Nanobody design against the UPF0235 protein LFW2832_01006

The target is UPF0235 protein LFW2832_01006 from Candidatus Micrarchaeota, or possibly one domain of it: MIILVSVVPDSKKFSISVKDNRLKIHLESPPENNKANVELITKLSKILGKKVQLISGHRSKHKKLAIDISEGEWNIFLKNI

The starting binder is a nanobody: QVQLQESGGGLVQAGDSLRLSCAASGRGFFIKAMGWFRQAPGKEREFVAGIGILTGETHYADFVKGRFTISRDNVKNTVYLQMNSLKPEDTAVYYCAAIVVSLSGDTDPPIRYWGQGTQVTVSS

Residues are numbered sequentially along each chain, not by an antibody scheme. The site combines a hydrophobic patch, formed by target Ile47, Ile76, Phe77 and Ile81, with a loop and strand running from target Phe14 to Ile16. Binder Phe30 in CDR1, Leu54 in CDR2, and Val101 and Leu103 in CDR3 cover the patch, while the CDR3 backbone forms hydrogen bonds with the loop and strand. Nearby, target Lys46 meets binder Lys32 and Asp108.

All structures and binding changes here are computed from a model, not measured. Each trial is compared with the reference, the best design up to that point.

What does p.Phe30Thr do in CDR1? The variant is predicted to bind far worse. Binder Phe30 rests against target Phe77, Asn80 and Ile81, whereas the threonine variant cannot be placed reliably on the target. A short, polar side chain probably covers too little of this largely hydrophobic surface.

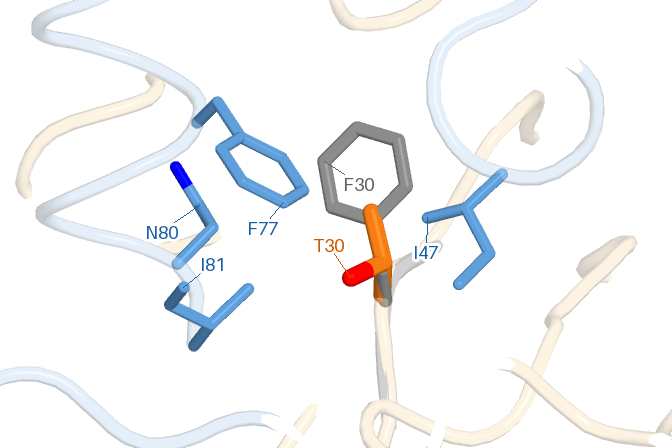
The p.Phe30Thr variant is laid onto the reference pose, with the old side chain in gray, the new one in orange, and target Ile47, Phe77, Asn80 and Ile81 in blue. Only one of the repeated predictions is pictured each time, with dashes for its possible hydrogen bonds; the text follows the consensus of the predictions, so the two can differ.

How does p.Phe30Leu/p.Ile53Arg fare? The predicted effect is strongly negative. Leucine removes the ring that meets target Phe77, and arginine puts a long, charged side chain in CDR2, where binder Ile53 only grazes target Ile76. No dependable binding arrangement emerges, and the trial cannot apportion the loss between the changes.

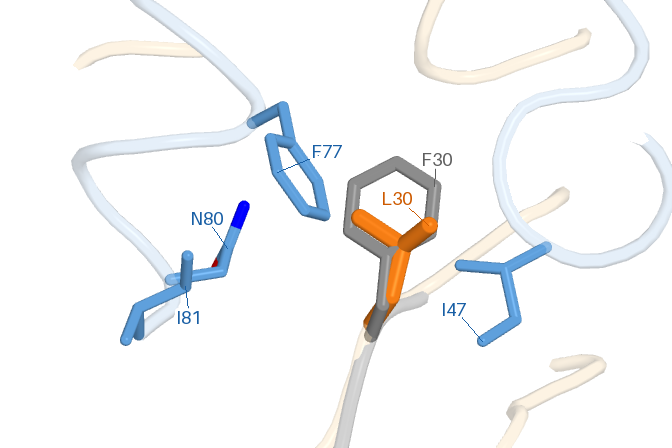
The p.Phe30Leu change is shown with target Ile47, Phe77, Asn80 and Ile81.

What happens with p.Phe30Tyr? It is predicted to bind worse. Tyrosine keeps the contacts with target Phe77, Asn80 and Ile81 and also reaches target Ile47, so lost packing does not explain the result. Its hydroxyl may be costly to shield from water in such nonpolar surroundings.

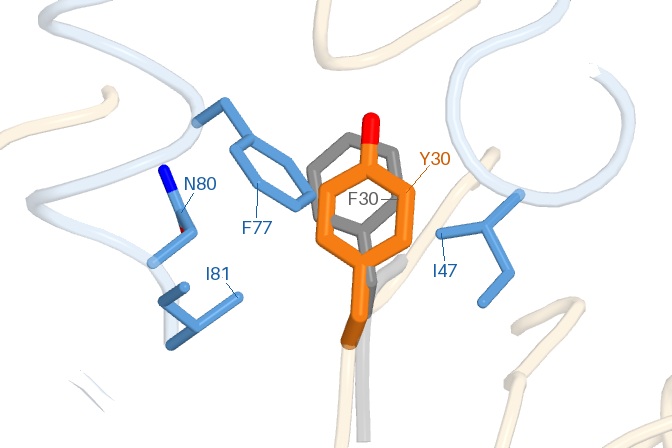
Target Ile47, Phe77, Asn80 and Ile81 are drawn around p.Phe30Tyr.

What is the effect of p.Asp108Trp in CDR3? The variant is predicted to bind better and becomes the reference. Binder Asp108 forms a salt bridge with target Lys46, while tryptophan lies against that same residue. Lysine has a long hydrocarbon stem, and covering it with a broad ring may be worth more than a charge pair that competes with water.

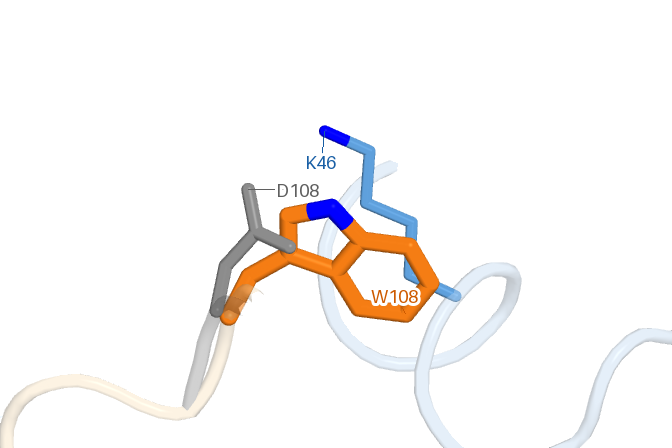
The p.Asp108Trp change appears beside target Lys46.

How does p.Lys32Ile compare? Its predicted effect is strongly negative. Binder Lys32, in CDR1, forms a hydrogen bond to the backbone of target Lys46, and with isoleucine the model finds no convincing fit. The new side chain cannot donate a hydrogen bond, which plausibly costs the loop an anchor on the target helix.

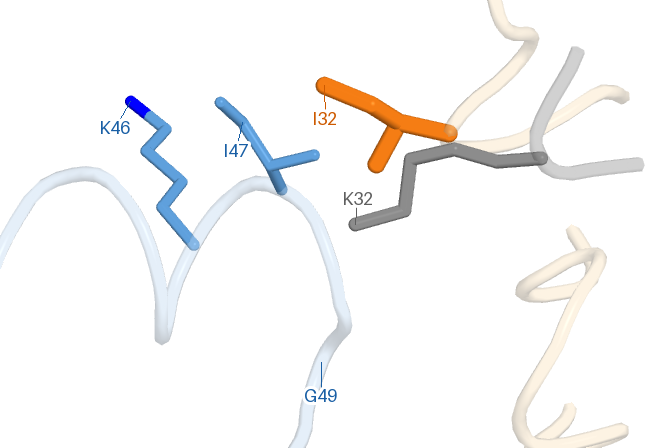
The p.Lys32Ile change is shown with target Lys46, Ile47 and Gly49.

What comes of p.Phe29Leu/p.Leu54Tyr? This variant is predicted to bind far worse. In the reference, binder Phe29 in CDR1 merely brushes target Asn80, while binder Leu54 sits against target Glu73, Ile76 and Phe77. The variant's placement is too uncertain to reveal new contacts, and either change could be responsible.

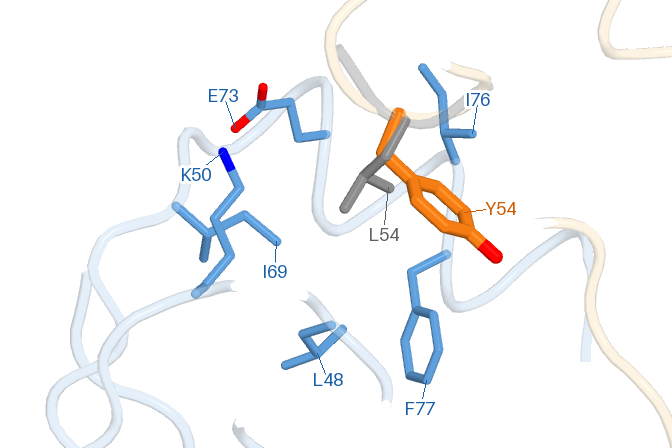
The p.Leu54Tyr change is overlaid on the reference pose, near target Glu73, Ile76 and Phe77.

And p.Leu54Tyr alone? It too is predicted to bind far worse. Leucine's packing against target Glu73, Ile76 and Phe77 gives way to an unresolved fit, perhaps because a large, rigid ring does not suit this helix face. This change suffices for a large loss, though that does not show p.Phe29Leu to be harmless.

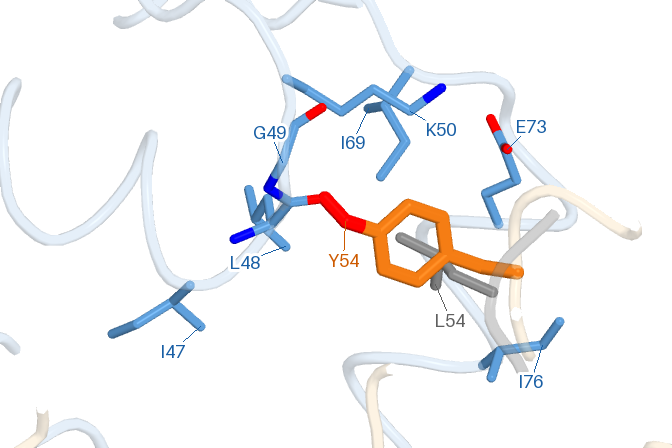
The view of p.Leu54Tyr includes target Leu48, Lys50, Ile69, Glu73 and Ile76.

What does p.Thr55Ser do in CDR2? The predicted effect is positive, and the change joins p.Asp108Trp in the reference. Binder Thr55 lightly touches target Lys50 and Glu73, and serine retains only the faint contact with the latter. Elsewhere, binder Leu103 gains packing against target Ile16. Removing a methyl group may let the binder settle differently, but the local contacts offer no clear explanation.

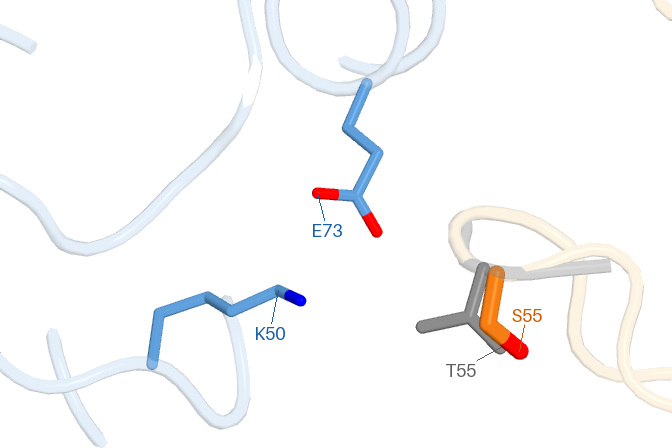
The p.Thr55Ser change is shown with target Lys50 and Glu73.

How does p.Leu54Lys turn out? The variant is predicted to bind far worse. Binder Leu54 contacts target Ile76 and Phe77 in the reference, but lysine yields no trustworthy complex. Although target Glu73 is nearby, pressing a charge against those hydrophobic residues probably costs more than any attraction repays.

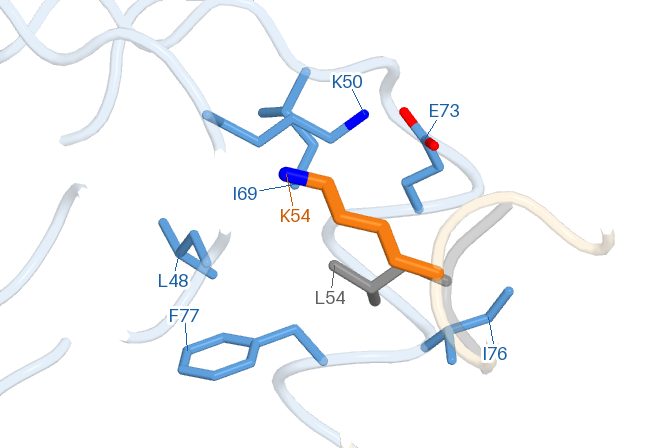
The p.Leu54Lys variant is superimposed on the reference pose, near target Glu73, Ile76 and Phe77.

What about p.Leu54Val/p.Thr107Pro? The predicted effect is strongly negative. Binder Val54 meets target Glu73 instead of Ile76 and Phe77. In CDR3, binder Pro107 keeps target Ile47 but trades target Phe14 for Lys43, and binder Ser104 loses its packing against target Ser15. Valine may be too short and proline may distort the loop, but their effects cannot be separated here.

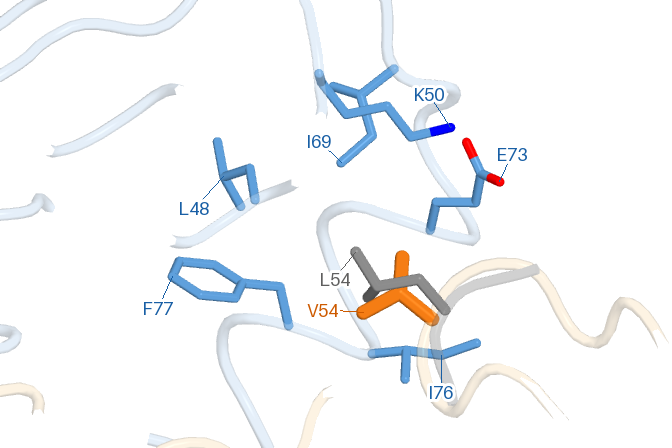
The view of p.Leu54Val includes target Glu73, Ile76 and Phe77.

What follows from p.Lys32Trp? It is predicted to bind worse. The hydrogen bond to the backbone of target Lys46 is replaced by one to the backbone of target Ile47, against which the tryptophan also rests. Together with the isoleucine result, this suggests that a slender, flexible donor suits the position better than hydrophobic bulk.

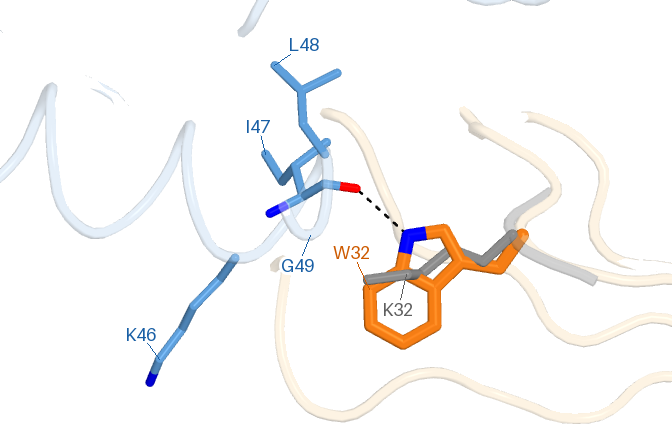
Target Lys46, Ile47, Leu48 and Gly49 are drawn around p.Lys32Trp.

How does p.Ser104Val/p.Thr107Val fare in CDR3? The variant is predicted to bind better, and both changes enter the reference. Binder position 104 shifts its packing from target Ser15 to Lys13, while binder position 107 keeps target Phe14 and Ile47 and adds Lys43. Valines plausibly match these hydrophobic side chains and lysine stems better than hydroxyl groups do, although neither change can be credited alone.

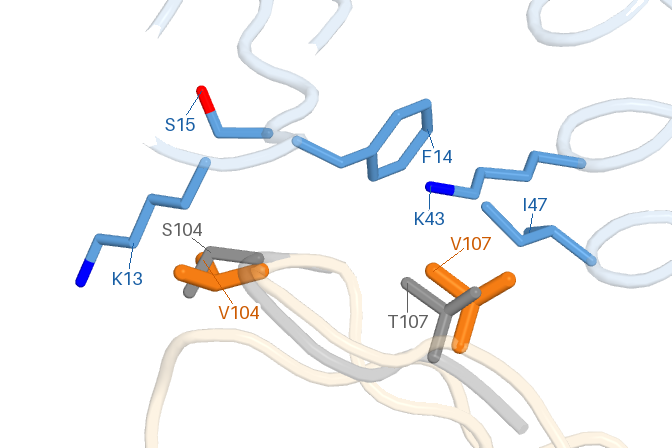
The p.Ser104Val/p.Thr107Val changes appear with target Lys13, Phe14, Ser15, Lys43 and Ile47.

What is the effect of p.Pro109Glu? It is predicted to be strongly negative. Binder Pro109, in CDR3, has no lasting contact with the target, and glutamate only skims target Lys46. Meanwhile, binder Asp106 comes close to target Glu28, another negative charge. Proline may therefore matter by holding the loop in a shape that avoids this repulsion.

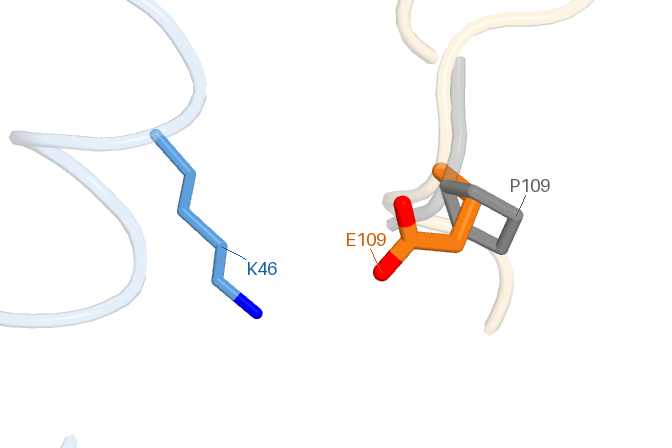
The p.Pro109Glu change is shown beside target Lys46.

What happens with p.Phe29Asp? The variant is predicted to bind far worse. Binder Phe29 makes only glancing contact with target Asn80, yet aspartate leaves the complex without a reliable arrangement. So small a contact hardly explains the loss, and the ring may instead support the shape of CDR1, positioning binder Phe30.

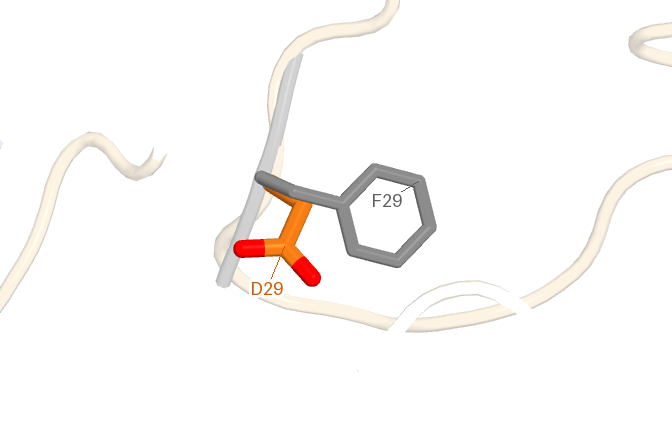
The p.Phe29Asp variant is laid onto the reference pose, with no target residue close enough to draw.

How does p.Phe30Leu do on its own? The predicted effect is negative. Leucine keeps target Phe77 and gains Ile47, but gives up target Asn80 and Ile81. Binder Lys32 also moves its hydrogen bond from the backbone of target Lys46 to that of Ile47. Hydrophobicity alone seems insufficient without the reach and flat face of phenylalanine.

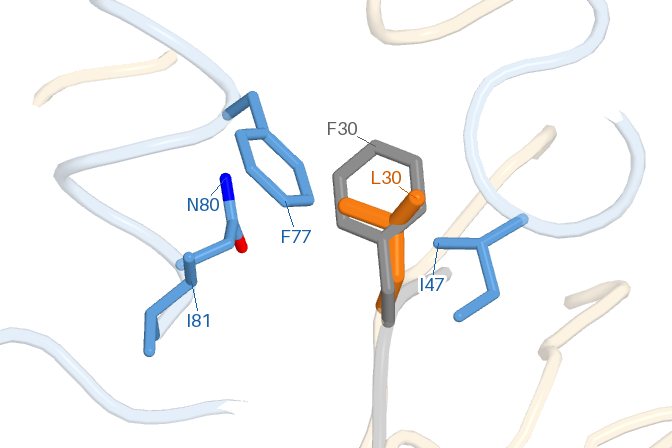
Target Ile47, Phe77, Asn80 and Ile81 accompany p.Phe30Leu.

What does p.Ser55Asp do? Its predicted effect is about neutral, so the reference keeps serine. Both side chains only graze target Glu73, which may be why the added negative charge carries no evident penalty. Both also lack threonine's branch next to the backbone, a possible advantage at this point in CDR2.

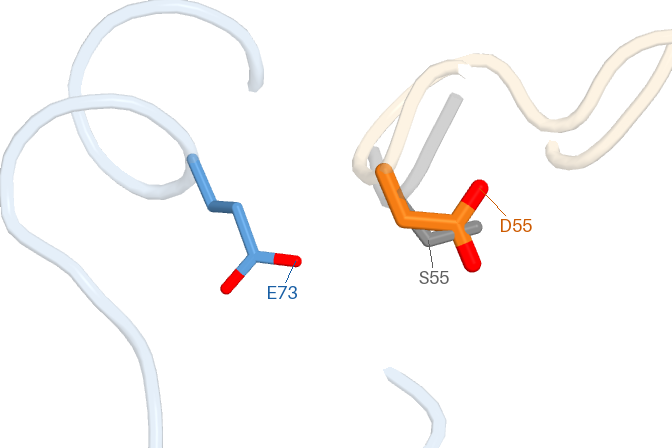
The p.Ser55Asp change appears beside target Glu73.

How does p.Trp108Gln compare? It is predicted to bind worse. Binder Trp108 lies against target Lys46, whereas glutamine holds no consistent contact. Binder Asn74, in the framework, gains packing against target Ile76, apparently without making up the loss. With tryptophan favored over both aspartate and glutamine, its broad surface is the likely benefit.

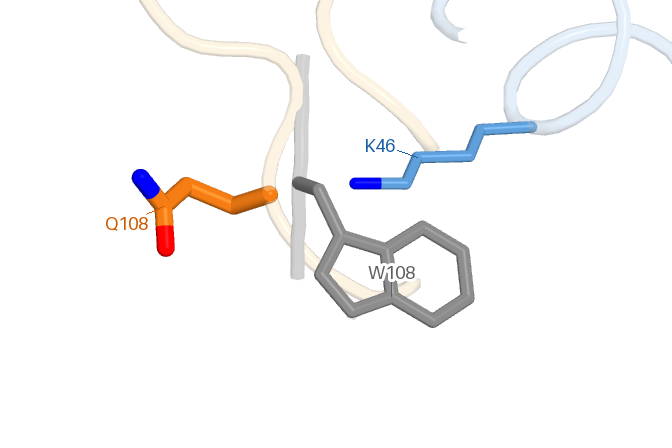
The p.Trp108Gln change is shown with target Lys46.

The best design overall carries p.Thr55Ser/p.Ser104Val/p.Thr107Val/p.Asp108Trp. It is predicted to bind far better than the start, with moderate confidence in the modelled interface. Its sequence is: QVQLQESGGGLVQAGDSLRLSCAASGRGFFIKAMGWFRQAPGKEREFVAGIGILSGETHYADFVKGRFTISRDNVKNTVYLQMNSLKPEDTAVYYCAAIVVSLVGDVWPPIRYWGQGTQVTVSS

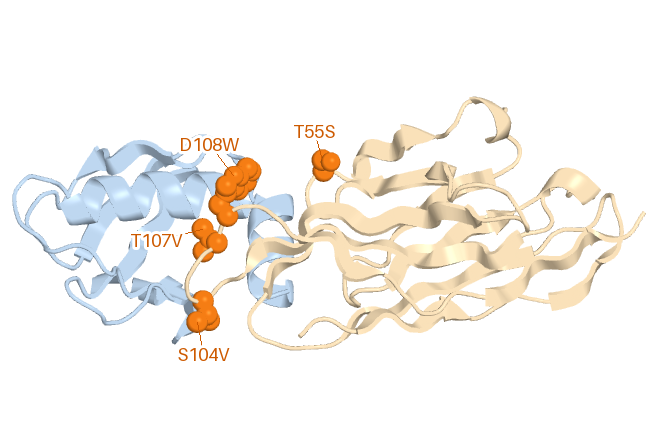
The whole final complex shows the target in pale blue and the binder in pale orange, with side chains that differ from the start as orange spheres.

What does this target want from a binder? The predictions favor well-fitted nonpolar side chains on its hydrophobic patch: binder Phe30 against target Phe77, Asn80 and Ile81, and binder Leu54 against target Glu73, Ile76 and Phe77. They also favor engaging target Lys46 at both its backbone, through binder Lys32, and its side chain, through binder Trp108. Valines at binder positions 104 and 107 are favored as a pair, and binder position 55 accepts serine or aspartate. The best model retains binder Val101 against target Ile47, along with backbone hydrogen bonds from binder Leu103 and Gly105 to target Ile16 and Phe14, though no trial tests those positions.

The predictions argue against shrinking binder Phe30 or giving it a hydroxyl, putting tyrosine or lysine in place of binder Leu54, exchanging binder Lys32 for hydrophobic bulk, or using a smaller polar residue at binder position 108. They also disfavor acidic replacements for binder Phe29 and Pro109, which scarcely meet the target but may shape the loops that do.